Scientist: The target is a tetratricopeptide repeat-containing protein from an unclassified Streptomyces, possibly just one domain of it. The site takes in two helical stretches and the loop between them, and the binder is a nanobody.

Target: MRPALATGTGTGTGTDPIVLFRTAGALRRLGRYDEGLSAIDRAIDCLPPGDISVHADLVRERSLLCAALGLHQHRAPTRASSGVPS

Starting nanobody: QVQLQESGGGLVQAGGSLRLSCAASGTDFSYTNFGWYRQAPGKERELVAGISSSDIITYADSVKSRFTISRDNAKNTVYLQMNSLKPEDTAVYYCAARDVRRPLEDYWGQGTQVTVSS

This is the structural model for those sequences.
Amino acid sequence: MRPALATGTGTGTGTDPIVLFRTAGALRRLGRYDEGLSAIDRAIDCLPPGDISVHADLVRERSLLCAALGLHQHRAPTRASSGVPS
Amino acid sequence: QVQLQESGGGLVQAGGSLRLSCAASGTDFSYTNFGWYRQAPGKERELVAGISSSDIITYADSVKSRFTISRDNAKNTVYLQMNSLKPEDTAVYYCAARDVRRPLEDYWGQGTQVTVSS
């Protein structure tokens, strides 16, 4: 079940956490770290509480993206999708 | 400490409607994903609907088009509007929350009973 994005942000990007996870990994391997981080934060955002099916994978991928960007040294951003430990 | 309180459950005849509320405290709605789950006797708890901190919405196939999840950030409350109710919707309904900054910590309410009669 894939409802439309309610926030009105982004076009052409799905809300399937598995698709977003794979996209983030591909972007990281291409060196497109900012885009990868955006995709993984959206994947975390799409995963409902209580759904543990891929959630450790999402946290790990985000950690790799943050390490590539040096973000583990930054103050927490103001957006909800940035609170994952690295 | 995140605390969740469900309300709005009750007895309703098939075809009727109910609105469940989940009042949340101890969490910042800008960072919080919510979900509604249900558990009928003898069955596993299942996801009914989810709404992210960015208003991305997911529904189980069994409730799609009949149920609507929404949130009111000013009231710190998440809603589940349930229309065209069926006896199969009878269950205890639970609100769940996760702060996306702490993605390994899920919080649950105590549940509210929904009973749909013949």

Colleague: Every structure and outcome here is a computed prediction, not a laboratory measurement. Numbering runs sequentially along each chain rather than by an antibody scheme. The starting nanobody has no reliable placement on the target.

Scientist: Evaluate the nanobody mutations Ala96Leu, Arg101Asn and Leu104Gln together: better binder, worse binder, or equivalent?

Colleague: A worse binder, as predicted. All three lie in CDR3, the third binding loop. Neither version is placed with confidence, so contacts cannot explain the drop.

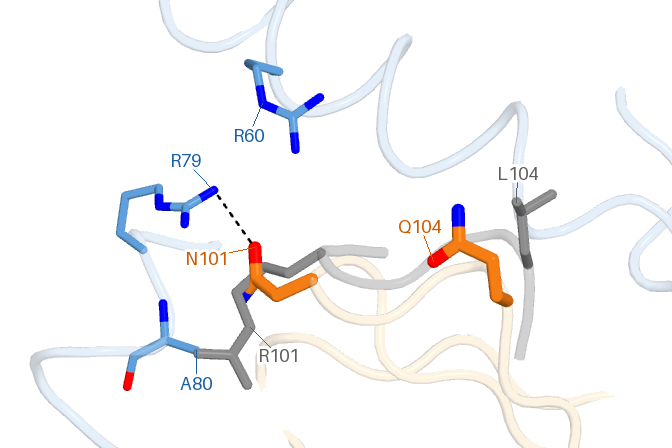
Arg101Asn and Leu104Gln are overlaid near target Arg60, Arg79 and Ala80, with old side chains gray, new ones orange and target residues blue. In every panel, a dashed line is a polar contact in that particular model; the text follows the consensus of the predictions, so the two can differ.

Scientist: Would Gly35Asp with Ser54Phe strengthen the binder's grip?

Colleague: No, the predicted grip weakens. CDR1 gains a charge and CDR2 an aromatic ring, but there is still no dependable interface to interpret.

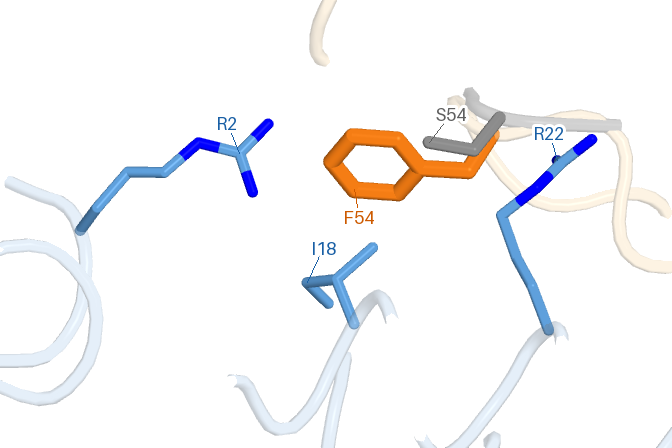
Ser54Phe is shown in an overlay with target Arg2, Ile18 and Arg22.

Scientist: Do Ser54Arg and Asp106Phe render the binder less effective?

Colleague: Yes, it is predicted to be less effective. This mutant adds a positive charge to CDR2 and removes a negative one from CDR3. Its placement is uncertain, and we keep the starting design.

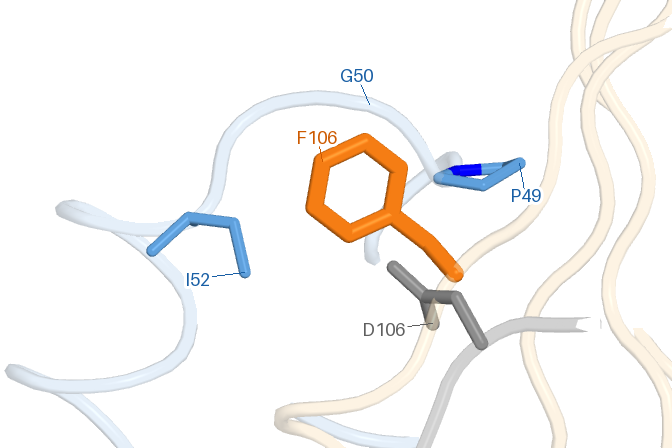
Asp106Phe is shown with target Pro49, Gly50 and Ile52.

Scientist: Does the mutant with Gly35Met, Ser53Asn and Ile57Trp bind more tightly or more loosely than the start?

Colleague: More loosely, in the prediction. Each mutation adds bulk to CDR1 or CDR2, but without a credible pose I cannot say which one hurts.

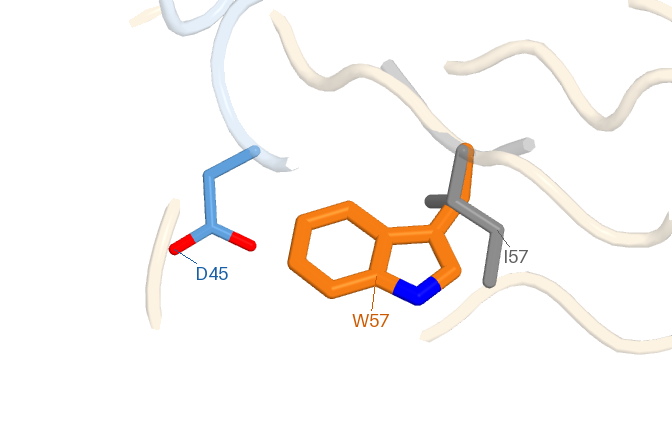
Ile57Trp is shown in an overlay with target Asp45.

Scientist: If Ser54Arg were made alone, would you call the result stronger or weaker?

Colleague: Neither; predicted binding is comparable, and the pose remains unresolved. The start is still the best design so far. The comparison does suggest that Asp106Phe is the costly half of the earlier pair.

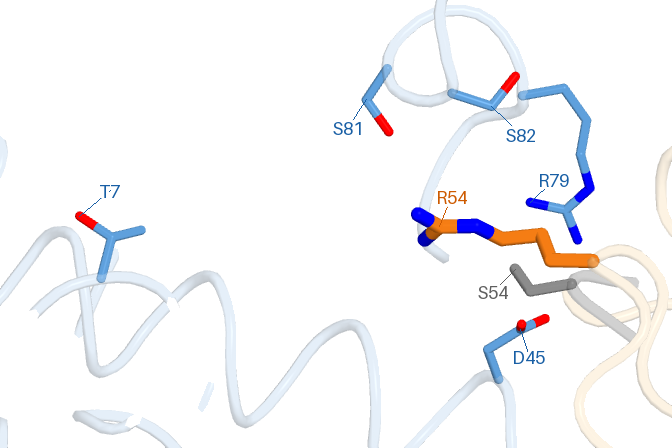
Ser54Arg is shown with target Thr7, Asp45 and Arg79.

Scientist: Predict the direction in which Ser54Arg with Pro103Ile shifts affinity.

Colleague: Upward; predicted affinity rises greatly, making this the best design so far. The nanobody now takes a definite pose. Its Arg54 rests against target Asp45, while Ile103 in CDR3 nestles among target Ile44, His55, Leu58 and Val59.

Since Ser54Arg alone changes little, the gain points to Pro103Ile, at least alongside Arg54. A branched hydrocarbon plausibly suits that largely nonpolar patch, and removing proline may also free the loop's backbone to reach it.

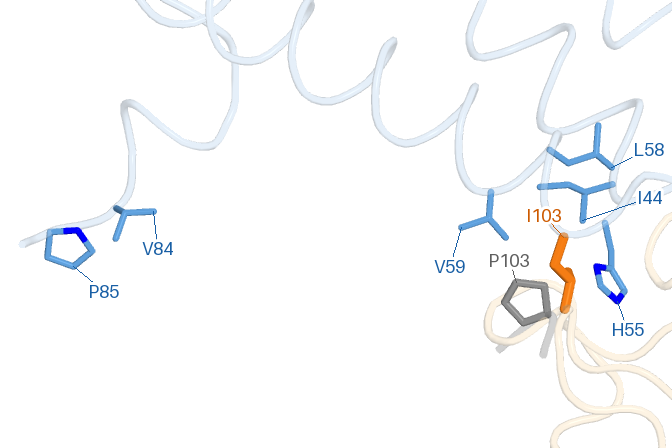
Pro103Ile is shown with target Ile44, His55, Leu58 and Val59.

Scientist: On that background, is Ser53Leu with Asp106Ile better, worse, or equivalent?

Colleague: A far worse binder in the prediction, with no settled pose. Beforehand, binder Ser53 only grazes target Asp45, whereas binder Asp106 lies against target Pro49 and hydrogen-bonds to the backbone of Gly50. Isoleucine's side chain cannot make that bond, a plausible cost, though the bulkier Leu53 may contribute.

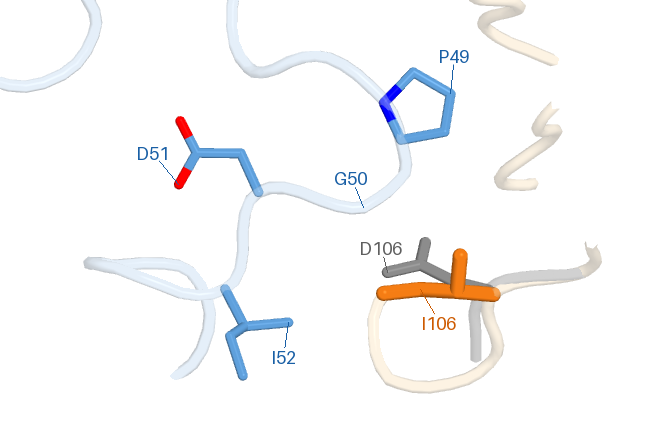
Asp106Ile is overlaid on the earlier pose beside target Pro49, Gly50, Asp51 and Ile52.

Scientist: Would Leu104Ile with Asp106Asn strengthen the grip?

Colleague: No, the modelled grip weakens sharply and the placement becomes unreliable. In the best design so far, Leu104 sits against target His55 and Val59. Isoleucine moves its branch point, while asparagine keeps roughly the shape of binder Asp106 but loses the charge. A carboxylate may be the better partner for the target's Gly50 backbone, but this pair cannot separate the two effects.

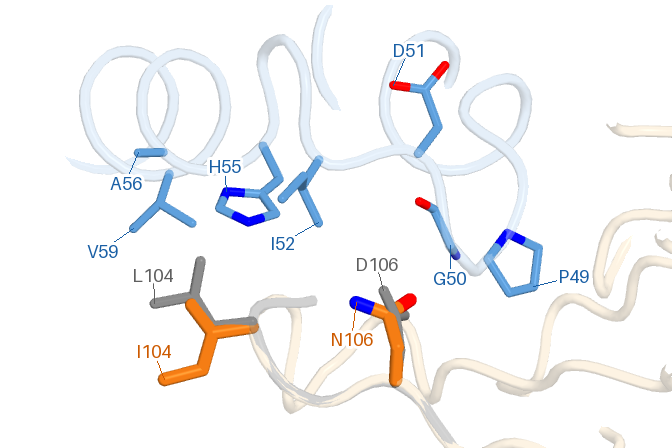
Asp106Asn and Leu104Ile are overlaid on the earlier pose beside target Pro49, Gly50, His55 and Val59.

Scientist: Do Asn33Ser, Phe34Ile and Val100Ile make the binder less effective?

Colleague: No; it is predicted to be about equally effective, and the mutations are not kept. In CDR1, Asn33 hydrogen-bonds to the target's Asp45 backbone and leans on Pro49, while serine merely brushes both. Binder residue 34 skims target Pro49 either way. In CDR3, Val100 contacts target Ile44, and isoleucine meets Asp45 instead.

Elsewhere, binder Ser53 gains a backbone hydrogen bond to target Asp45 as binder Arg54 loses its packing there. Binder Arg98 trades bonds to the target's Pro48 and Asp51 backbone for contact with His55. The gains and losses may roughly cancel.

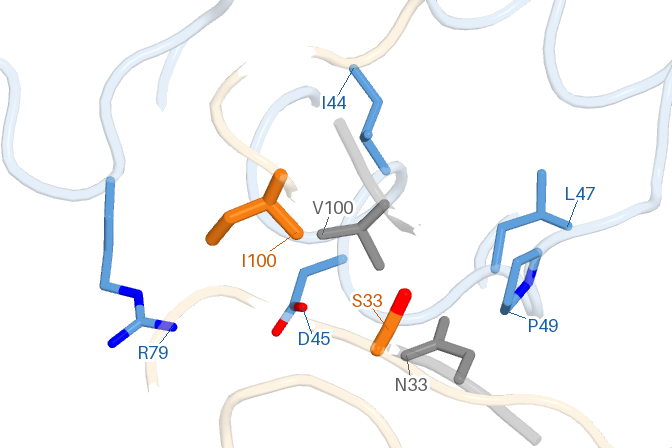
Asn33Ser and Val100Ile are shown with target Ile44, Asp45 and Pro49.

Scientist: Does the Thr58Asn mutant bind more tightly or more loosely than the best design so far?

Colleague: More tightly, by prediction, so it is carried forward. This CDR2 threonine has no consistent contact with the target, and asparagine only just reaches target Pro48. So faint a touch does not really explain the gain.

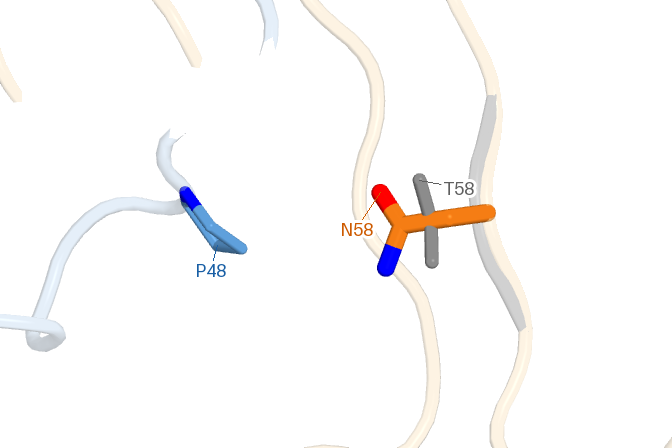
Thr58Asn is shown in an overlay with target Pro48.

Scientist: With Asn58His, Val100Thr and Arg102Thr, would you call the binder stronger or weaker?

Colleague: Much weaker, as modelled. Binder residue 58 exchanges a glancing contact with target Pro48 for one with Thr11. Binder Thr100 keeps valine's contact with target Ile44, and Thr102 brushes target Arg62, where the binder's arginine has no steady partner. The unchanged binder Leu104 also loses its packing against target His55. That loss may matter, but no single mutation can be blamed.

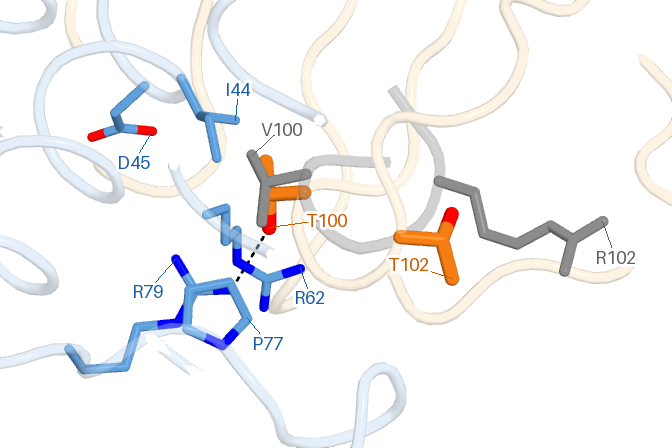
Val100Thr and Arg102Thr are shown with target Ile44, Arg62 and Pro77.

Scientist: Which way do Arg54Ser, Asp55Gly and Leu104Gly shift affinity?

Colleague: Downward; predicted affinity drops steeply. Binder Arg54 lies against target Asp45 and Arg79, close to the latter's like charge, and serine replaces that with a hydrogen bond to Asp45. Binder residue 55 has no steady contact in either form. Binder Leu104 covers target His55, Ala56 and Val59, whereas glycine offers a backbone hydrogen bond to His55.

The pose moves too. Binder Arg98 loses a bond to the target's Asp51 backbone and gains one to that of Leu47, and binder Ile103 comes away from target Leu58. The new bonds apparently fail to repay the lost contacts.

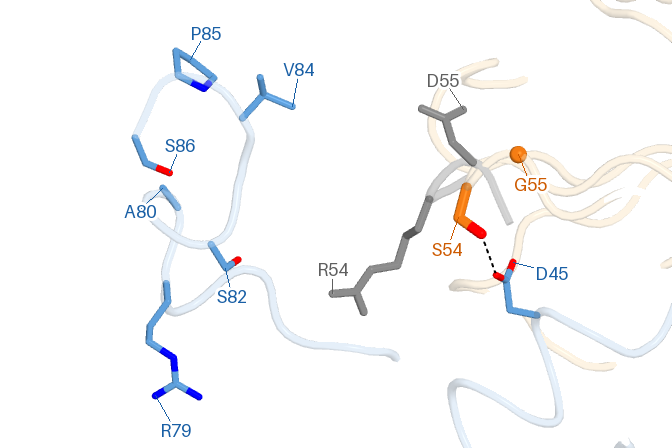
Arg54Ser and Asp55Gly are shown with target Asp45, Arg79 and Ala80.

Scientist: Evaluate Gly35Phe, Arg54Met and Ile103Leu: better, worse, or equivalent?

Colleague: Far worse in predicted binding, with no trustworthy placement. Binder Gly35 sits just within reach of target Pro49, so a ring might crowd that loop. Methionine removes the positive charge beside target Asp45, and leucine reshapes the side chain resting on target Ile44, His55, Leu58 and Val59. Any of these could be responsible.

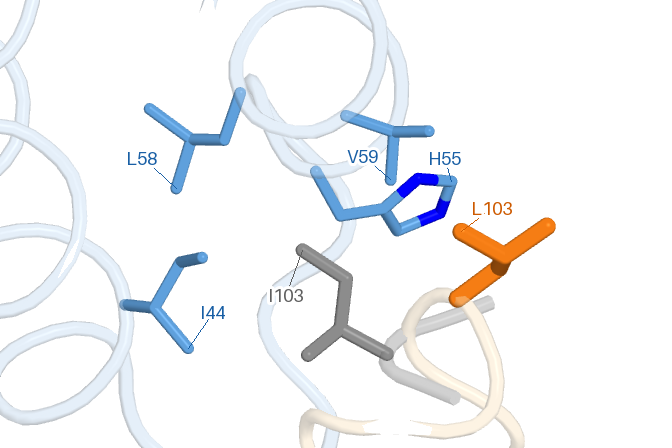
Ile103Leu is overlaid on the earlier pose beside target Ile44, His55, Leu58 and Val59.

Scientist: Would Asn33Trp alone strengthen the grip?

Colleague: No, it greatly weakens the predicted grip, and the pose is no longer well defined. Binder Asn33 lies against target Pro49. Since serine is tolerated here in an earlier combination, I infer that tryptophan is too large for the space.

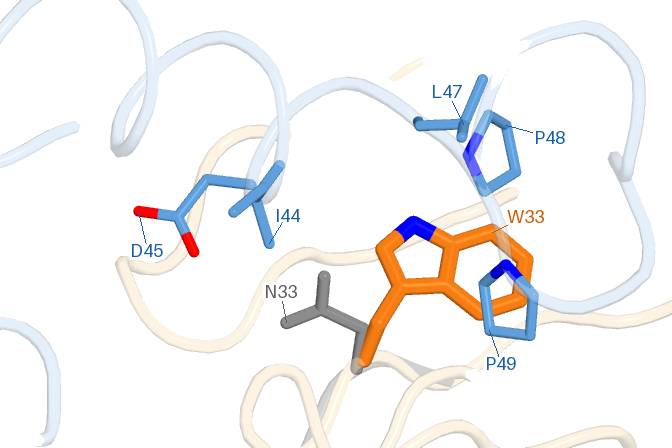
Asn33Trp is overlaid on the earlier pose beside target Ile44, Asp45 and Pro49.

Scientist: Do Asn58His, Arg102Thr and Leu104Gly render the binder less effective?

Colleague: No, it is predicted to be more effective, and it becomes the best design so far. Binder residue 58 moves from grazing target Pro48 to grazing Asp45 and Cys46. Binder Thr102 makes a backbone hydrogen bond to target His55, while Gly104 gives up leucine's packing and keeps only a light touch on that histidine.

The nanobody repositions. Its Ile56 now meets target Asp45, its Arg98 meets target His55, and its Ile103 leaves target Ile44 and His55 for Ala56. Its Asn33 comes off target Pro49. Glycine's flexibility may let CDR3 settle differently, although Leu104Gly also appears in a much poorer mutant, so its partners seem to matter.

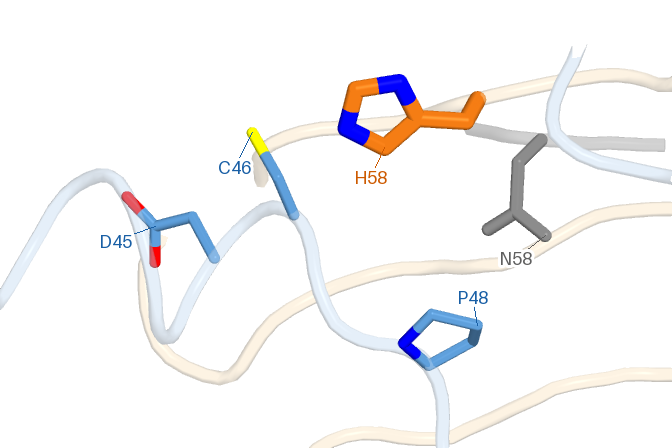
Asn58His is shown with target Asp45, Cys46 and Pro48.

Scientist: With Val100Thr added, does it bind more tightly or more loosely?

Colleague: Neither; it is expected to bind about as well, so valine stays. Both side chains rest on target Ile44, suggesting that their similar shape matters more than polarity.

This mutant also differs from the much weaker Asn58His, Val100Thr and Arg102Thr mutant only by Leu104Gly. In that setting, the predictions clearly prefer glycine.

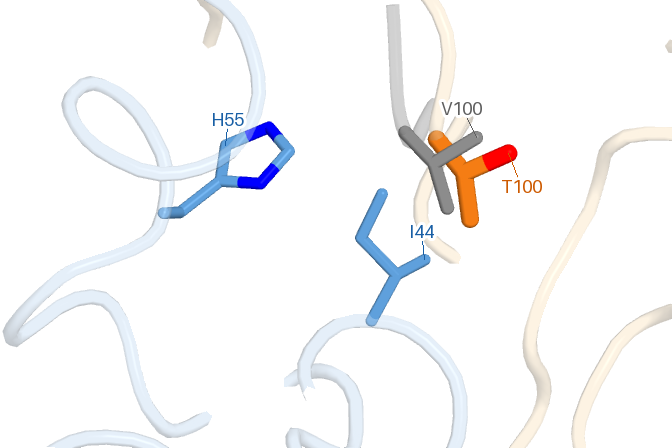
Val100Thr is shown with target Ile44 and His55.

Scientist: If Ser52Gln and Tyr59Ala were made, would the binder be stronger or weaker?

Colleague: Far weaker, by prediction, and no longer reliably placed. In CDR2, Ser52 fits against target Asp45 and hydrogen-bonds to it, while Tyr59 only skims target Gly8. Glutamine may be too long to keep that bond, though removing the tyrosine ring could also unsettle the binder's loop.

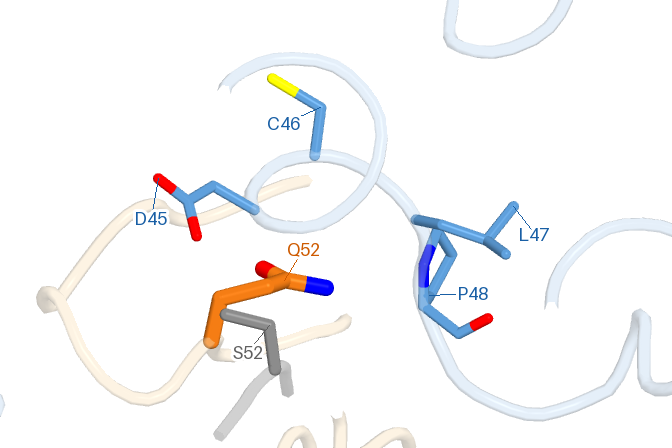
Ser52Gln is shown with target Asp45, Cys46, Leu47 and Pro48.

Scientist: Which design comes out best overall?

Colleague: The one carrying Ser54Arg, Thr58His, Arg102Thr, Pro103Ile and Leu104Gly. It is predicted to bind far better than the start, with a confidently modelled interface.

Its sequence: QVQLQESGGGLVQAGGSLRLSCAASGTDFSYTNFGWYRQAPGKERELVAGISSRDIIHYADSVKSRFTISRDNAKNTVYLQMNSLKPEDTAVYYCAARDVRTIGEDYWGQGTQVTVSS

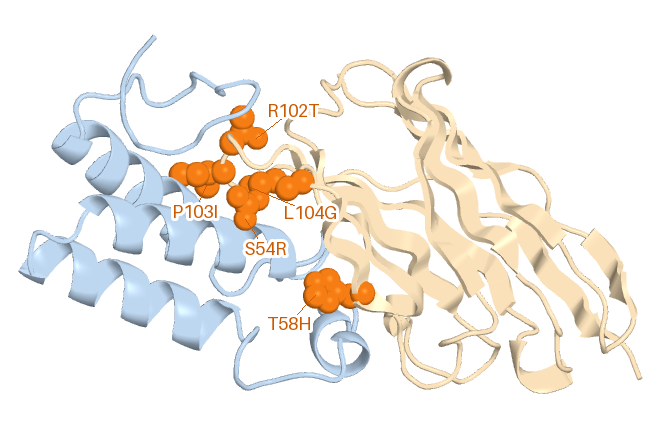
The whole complex shows the target in pale blue and the binder in pale orange, with side chains that differ from the start as orange spheres.

Scientist: What does this target want from a binder?

Colleague: The predictions favor covering three neighboring patches. At the helix bearing target Asp45, they favor compact polar residues: binder Ser52 hydrogen-bonds to that aspartate, and binder Asn33 to the target's Ile44 backbone. Binder Arg54 forms a salt bridge with target Asp45, though it brings no clear gain alone, and binder Ile56 packs against the same residue. Valine or threonine at binder position 100 suits target Ile44.

At the target's Pro48 to Asp51 loop, they favor packing around the prolines and hydrogen bonds to the backbone. Binder Tyr37, Arg98 and Asp106 supply both, while binder Leu47, Ala96 and Trp108 add packing.

At the next helix, they favor isoleucine at binder position 103, against target Ala56, Val59 and Arg60. It is flanked by a flexible Gly104 and by Thr102, with its backbone bond to target His55.

The predictions disfavor tryptophan at binder position 33. Replacing binder Asp106, enlarging Gly35 or lengthening Ser52 also looks risky, although those warnings come only from mutants with several changes.